The target is a nitroreductase domain-containing protein from unclassified Chloroflexota.

Target sequence: MDAYKAIVTKRDTRAYTNQPIPDEMLQRILQAGRMAGSSKNTQPVRLVVIRDREWLKEVAECGKFSQPLLGAQVGIAVCCAPDGSDFDAGRAAQNMMVAAWNEGIATCPTSVHDQPCIIEKLGLPRGGEDPVTGRKGWRVVVIIALGYPEPSVPMSMGRERMRIDDYVHWERWVGR

Starting nanobody (VHH), numbered sequentially along the chain: EVQLVESGGGLVQAGGSLRLSCVASGISVSGRPLAWYRQPPGNERDWVATIAELGTNYADSVKGRFTVSRDNAKNTLYLQMNSLEPEDTATYYCWDIHLQIWGQGTLVTVSS

This is the structural model for those sequences.
């Protein structure tokens, strides 16, 4: 698929079938995340891939709005080093979600509301506070739920996109 | 307007073969994630096969017997069904995953 089309058509989907994601396909999705750029090429992102459905349900307990993980075939925890940017994690996450979408695999990013919970469950390395950001140790930025979309549950249409002329400000922030 | 139109269904004896077609209009089938589903009489729709940019995948019940393919020049998705069994009796649908658009279906009846 054309890259522009995959990007602009991507939808978050929260209901999935039992159709398995092939190993080779999962490896290509992970490769898309690994190839995301990072500040100064420091590569501060690590992935924890969860395929065990019962374990994924336990991991989901660390989040308030993690219901998509309960039906997912795979969860990918996007983890970031203490001195790493949430932006770098976001680049990796979006790369993986678009790559999955191009292959017909739906995704939904889920929030982690209890960092101590998820850090302990996944065994993330513990470290000192980053003096620049104030962050302590490794963190989970997002957990991506993955699965083939359930055909009996329509994708949310969501809100209409803002007009491009209202979205884009040229040279400066133009009031209103 | 995007439309998917299935054809090629019919009555076939067990052990036989059949090829289904899904002709697309309003979209190109090239590189798009597309799927075949089937609905046995009185049952829910079941996943049969998916074709996407980088490969194909099949339900366990049809692996080795069914092959999905596409002809970009004819803008058509195919399902080649071999070694048919009575359990394969169903209405077969093609489905565009991104747009969530179904075709009207084509009936396959496999007699023993």
């Amino acid at each position: 698929m054309d890259a522009y089309k995959a990007i602009v058509t991507k939808r978050d989907t929260r209901a999935y079938t039992n159709q398995p994601i092939p190993d080779e396909m999962l490896q290509r999705i992970l490769q898309a995340g690994r190839m995301a750029g990072s500040s100064k090429n420091t590569q501060p992102v690590r992935l924890v891939v969860i395929r065990d459905r019962e374990w994924l349900k336990e991991v989901a307990e660390c989040g308030k709005f993690s219901q998509p993980l309960l039906g997912a075939q795979v969860g990918i925890a996007v983890c970031c080093a203490p001195d790493g940017s949430d932006f770098d994690a976001g680049r990796a996450a979006q790369n993986m979600m678009v790559a999955a979408w191009n292959e017909g695999i739906a995704t939904c990013p889920t929030s982690v509301h209890d960092q101590p919970c998820i850090i302990e469950k996944l065994g993330l390395p513990r470290g000192g506070e980053d003096p620049v950001t104030g962050r302590k140790g490794w963190r989970v930025v997002v957990i991506i739920a993955l699965g083939y979309p359930e055909p009996s549950v329509p994708m949310s249409m969501g809100r209409e996109r803002m007009r491009i002329d209202d979205y884009v400000h040229w040279e400066r922030w133009v009031g209103r | 307007e995007v439309q998917l139109v299935e054809s090629g269904g019919g009555l076939v004896q067990a052990g036989g073969s059949l090829r289904l077609s899904c002709v697309a209009s309003g979209i190109s089938v090239s590189g798009r994630p597309l799927a075949w589903y089937r609905q046995p009489p009185g049952n829910e729709r079941d996943w049969v096969a998916t074709i996407a940019e980088l490969g194909t995948n099949y339900a366990d019940s049809v692996k080795g017997r069914f092959t999905v393919s596409r002809d970009n020049a004819k803008n058509t998705l195919y399902l080649q069904m071999n070694s048919l069994e009575p359990e394969d009796t169903a209405t077969y649908y093609c489905w565009d995953i991104h747009l969530q658009i179904w075709g009207q279906g084509t009936l396959v009846t496999v007699s023993s």

Every structure and effect described here is a computed prediction, not a measurement.

The first step is E53T, in the binder's CDR2. The variant shows about the same predicted binding as the starting design, which remains the running best. E53 hydrogen-bonds to the backbone of target M1. Threonine trades that for a bond to target E103 and keeps the existing backbone bond to E103, apparently an even exchange.

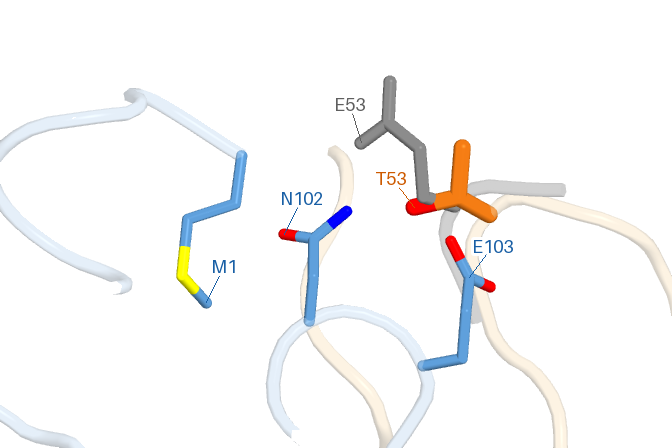
E53T beside target M1, N102 and E103, with the old side chain in gray, the new one in orange and target residues in blue. In every panel, a dashed line is a polar contact in that particular model; the description keeps to bonds found in a majority of the models.

The next edit is A52S, also in CDR2. The predicted affinity it confers exceeds that of the running best, and it is carried forward. Alanine only rests against target E103, whereas serine also hydrogen-bonds to it. Offering the carboxylate a hydroxyl with little extra bulk probably explains the gain, although binder L54 loses its side-chain contact with E103.

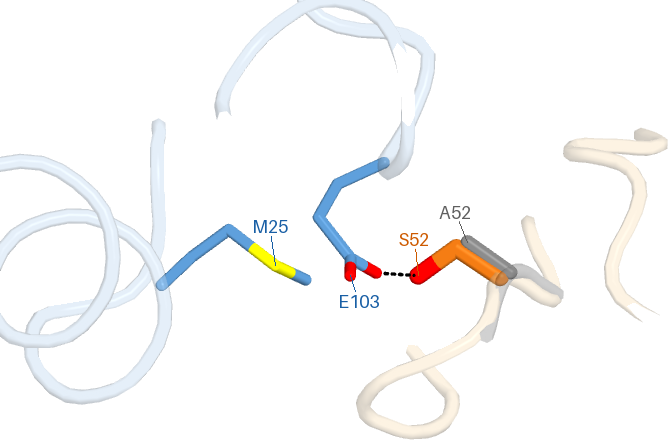
A52S with target M25 and E103.

Taken on its own, P33S in CDR1 appears to disfavor predicted binding strongly, and it is dropped. P33 lies against target E103 and G104, but the serine variant cannot be placed reliably on the target. Proline may supply both a snug surface and a constraint on the loop's shape.

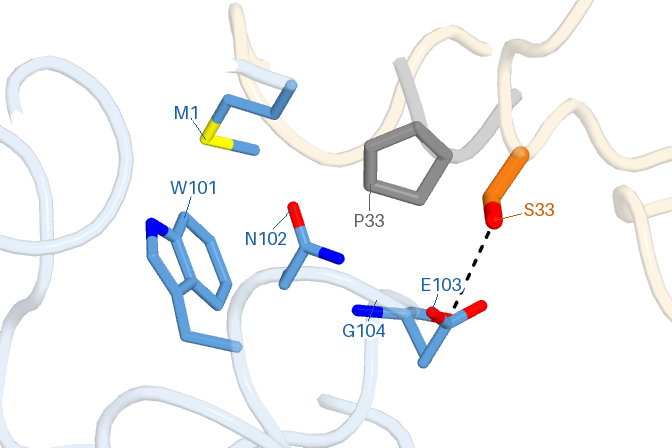
P33S with target M1 and W101 through G104.

The following step combines G31D in CDR1 with S52R and L54D in CDR2. The variant shows greatly reduced predicted binding and is set aside. In the running best, G31 grazes target M1 and N102, S52 bonds to target E103, and L54 sits against target E24, M25 and R28. The variant has no dependable modelled arrangement. Crowding at position 52 or a carboxylate near target E24 could contribute, but the effects cannot be separated.

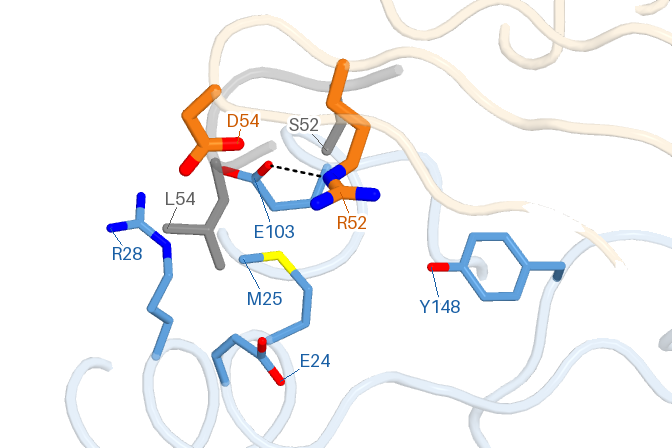
L54D and S52R with target E24, M25, R28, E103 and Y148.

Next, R32V in CDR1 joins L54F and N57L in CDR2. Their predicted affinity trails that of the running best, so none is kept. R32 has no stable target contact, and valine only brushes target M1. F54 retains leucine's contacts, while L57 stays against target P22 and adds Y148. Elsewhere, binder T50 loses its hydrogen bond to target Q19. That loss may matter, but no single edit can be blamed.

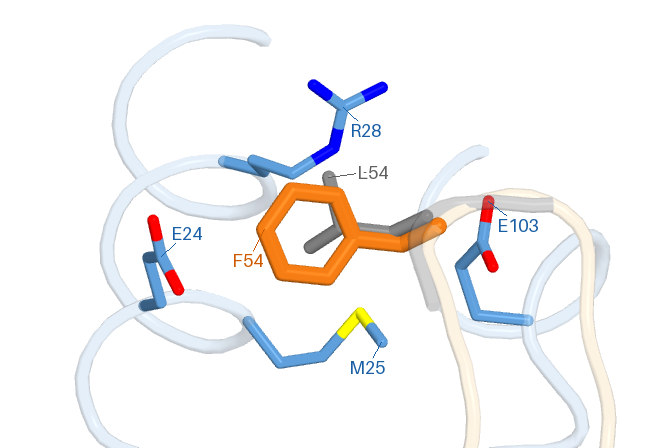
L54F with target E24, M25, R28 and E103.

By itself, T50I in CDR2 appears roughly binding-neutral in the prediction, and T50 stays. Isoleucine lacks the hydroxyl that bonds to target Q19 and leans on target Y148 instead. Binder L54 regains its side-chain contact with target E103, while binder H98 loses its bond to target W101. The added packing may offset the lost hydrogen bonds.

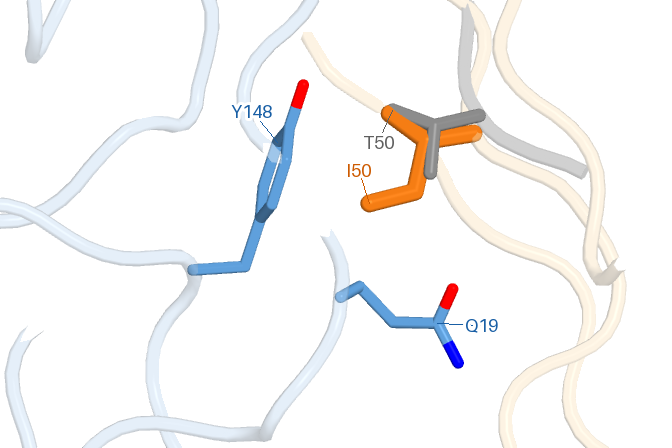
T50I with target Q19 and Y148.

Another step pairs N57H in CDR2 with W95R and I97V in CDR3. The variant shows much weaker predicted binding and is discarded. Beforehand, N57 touches target P22, W95 covers target P149 and P151, and I97 meets target G104 and P149. Afterward the binder's placement is uncertain. Aromatic rings stack well on prolines, so losing the tryptophan is a plausible cost, though it is not tested alone.

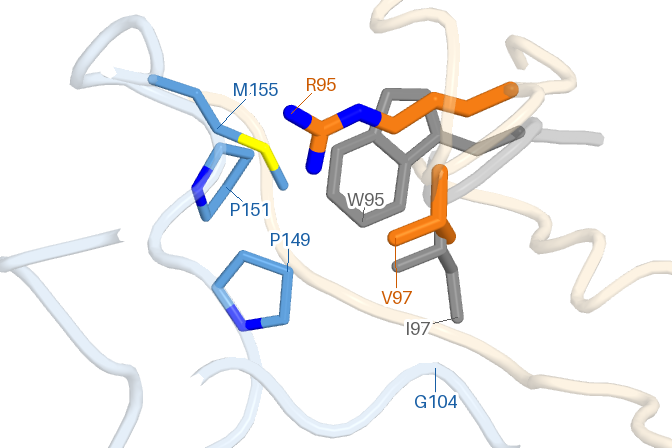
I97V and W95R with target G104, P149, P151 and M155.

The predicted affinity conferred by Q100R, in CDR3, exceeds that of the running best, and the edit is carried forward with A52S. Glutamine lies against target M155 and bonds to its backbone. Arginine stays against M155 but bonds instead to target T13 and the backbone of target V153. Its longer reach and hydrogen-donating guanidinium group probably suit the oxygen atoms these loops expose.

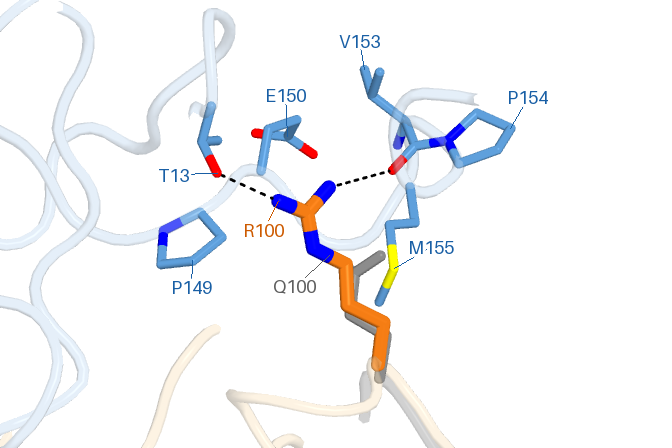
Q100R with target T13, V153, M155 and nearby loop residues.

Taken alone, N57E in CDR2 appears to disfavor computed binding heavily, so N57 stays. Both side chains touch target P22, and the contacts do not explain the drop. One possibility is that extra negative charge is unwelcome at a site that already includes target E24 and E103.

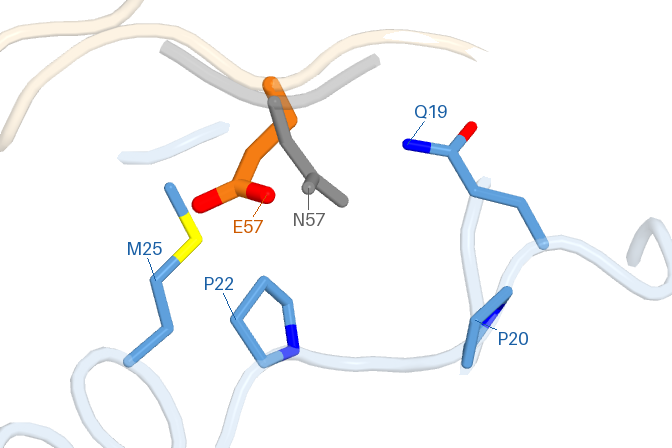
N57E with target Q19, P20, P22 and M25.

The next step edits each CDR, with P33L, L54W and I97Y. The variant shows sharply reduced predicted binding and is not kept. In the running best, P33 and I97 both meet target G104, and L54 lies along the target helix bearing E24, M25 and R28. No trustworthy complex emerges for the variant. Every replacement is larger, so crowding is a reasonable guess, but its source is unresolved.

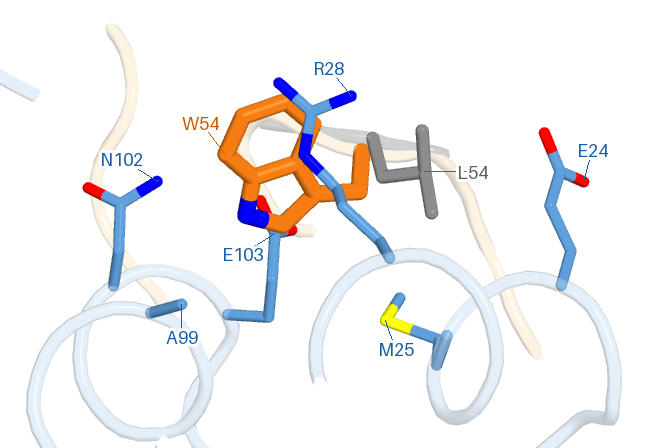
L54W, with the variant laid onto the earlier design's pose, near target E24, M25, R28 and E103.

E53S and I-for-L substitution L54I in CDR2 then come together with H98Q in CDR3. Their predicted affinity exceeds that of the running best, and all three are carried forward. S53 gives up glutamate's bonds to target M1 and N102, but replaces a negative charge near target E103 with a hydroxyl that bonds to it. I54 keeps the helix contacts and loses its backbone bond to E103. Q98 still lies against target W101 and bonds to its backbone, but leaves M1.

Elsewhere, binder W47 gains contact with target P20, and binder N57 bonds to the P20 backbone. Binder R100 exchanges its bond to target T13 for one to the backbone of target E150, while binder S52 loses its bond and close contact with target E103. Relief of charge repulsion is a tempting explanation, but E53T removes the same charge without a clear gain, so the credit belongs to the combination.

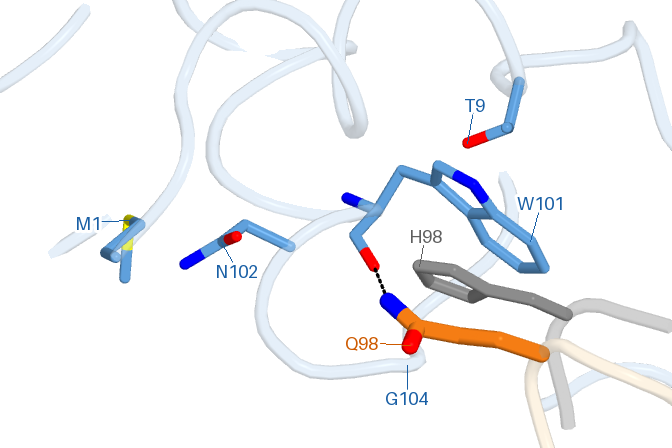
H98Q with target M1, T9, W101, N102 and G104.

Taken together, P33L, S52P and W95N, one in each CDR, appear to disfavor predicted binding strongly and are dropped. Before the edits, P33 meets target E103 and G104, S52 skims target M25 and E103, and W95 rests on target P151. The variant cannot be positioned with confidence. Removing one proline and adding another may reshape the loops, and asparagine offers far less surface than tryptophan.

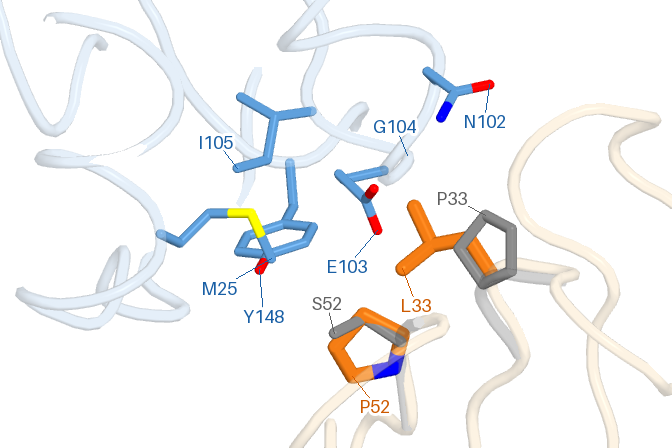
P33L and S52P, with the variant laid onto the earlier design's pose, near target M25, E103, G104 and Y148.

The following step makes S52T and I54F in CDR2 and R100G in CDR3. The variant shows far lower predicted binding, and the running best stands. T52 makes only glancing contacts, F54 shifts from target E24 toward E103, and binder N57 no longer rests on target P22. Glycine loses arginine's bonds to the backbone of target E150, P151 and V153, along with its contact with M155. That is the most visible loss, although this step does not isolate it.

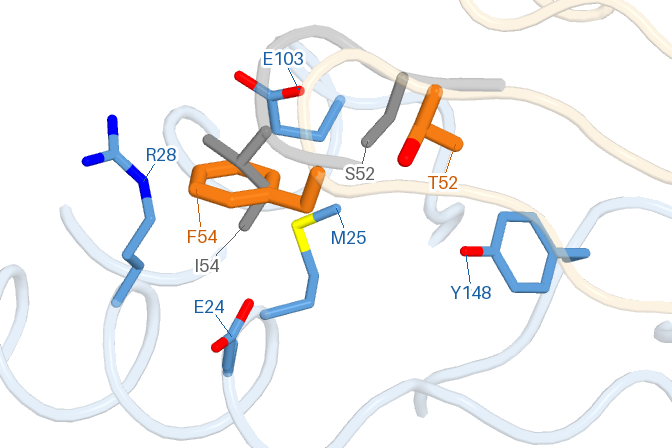
I54F and S52T with target E24, M25, R28, E103 and Y148.

The predicted affinity conferred by S52D, in CDR2, trails that of the running best, so serine stays. Aspartate sits more firmly against target M25 but brings its negative charge close to target E103, and repulsion probably outweighs the added contact. Binder W47 and N57 also lose their interactions with target P20.

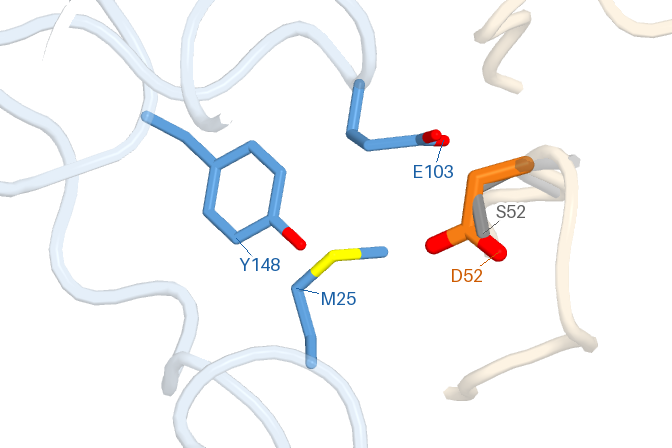
S52D with target M25, E103 and Y148.

On its own, S52R appears to disfavor modelled binding strongly, and it is not kept. Where serine makes only light contact, arginine presses against target P22, M25 and E103 and bonds to target Y148. However, binder W47 loses its bond to target Q19, and binder N57 its bond to the backbone of target P20. Although its charge complements E103, the long side chain seems to disturb the neighboring contacts.

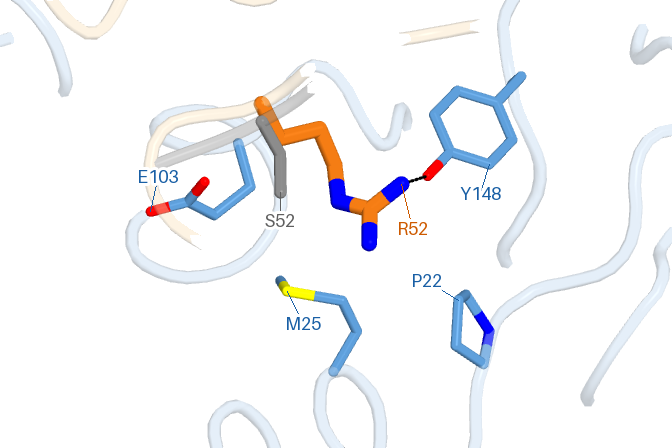
S52R with target P22, M25, E103 and Y148.

The overall best design carries A52S, E53S, L54I, H98Q and Q100R. It is predicted to bind far better than the start, with a confidently modelled interface.

Final sequence: EVQLVESGGGLVQAGGSLRLSCVASGISVSGRPLAWYRQPPGNERDWVATISSIGTNYADSVKGRFTVSRDNAKNTLYLQMNSLEPEDTATYYCWDIQLRIWGQGTLVTVSS

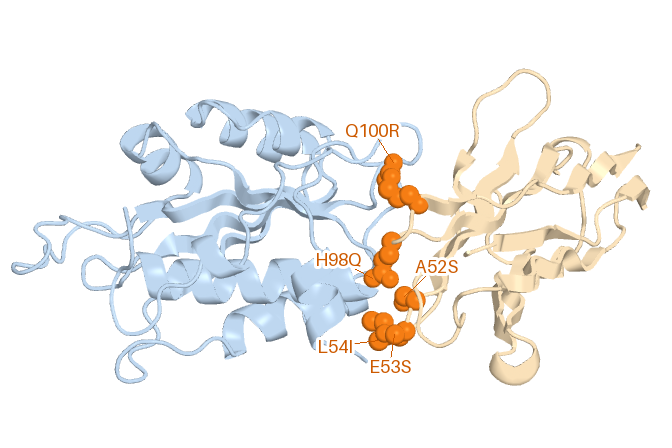
The whole final complex, with the target in pale blue, the binder in pale orange and the side chains that differ from the start as orange spheres.

The predictions favor a binder that combines close packing with hydrogen bonds to the target's loop backbones. Binder Y37, W95 and W102 gather aromatic rings around target P151, while binder P33 and I97 cover target E103, G104 and P149 between them. A long hydrogen donor at binder position 100, arginine here, reaches the target backbone from E150 to V153, and binder Q98 bonds to that of target W101. Binder W47, T50 and N57 engage target Q19, P20 and P22, with isoleucine also tolerated at position 50.

Near target E103, the predictions favor a small, uncharged residue at binder position 52, with serine the best of those tried. Serine at 53, aliphatic isoleucine at 54 and glutamine at 98 are supported only as a set. The single edits to avoid are serine for P33, aspartate or arginine at 52, and glutamate at 57. Aromatic residues at 54 and the removal of W95 or R100 also accompany weaker predicted binding, though only ever alongside other edits.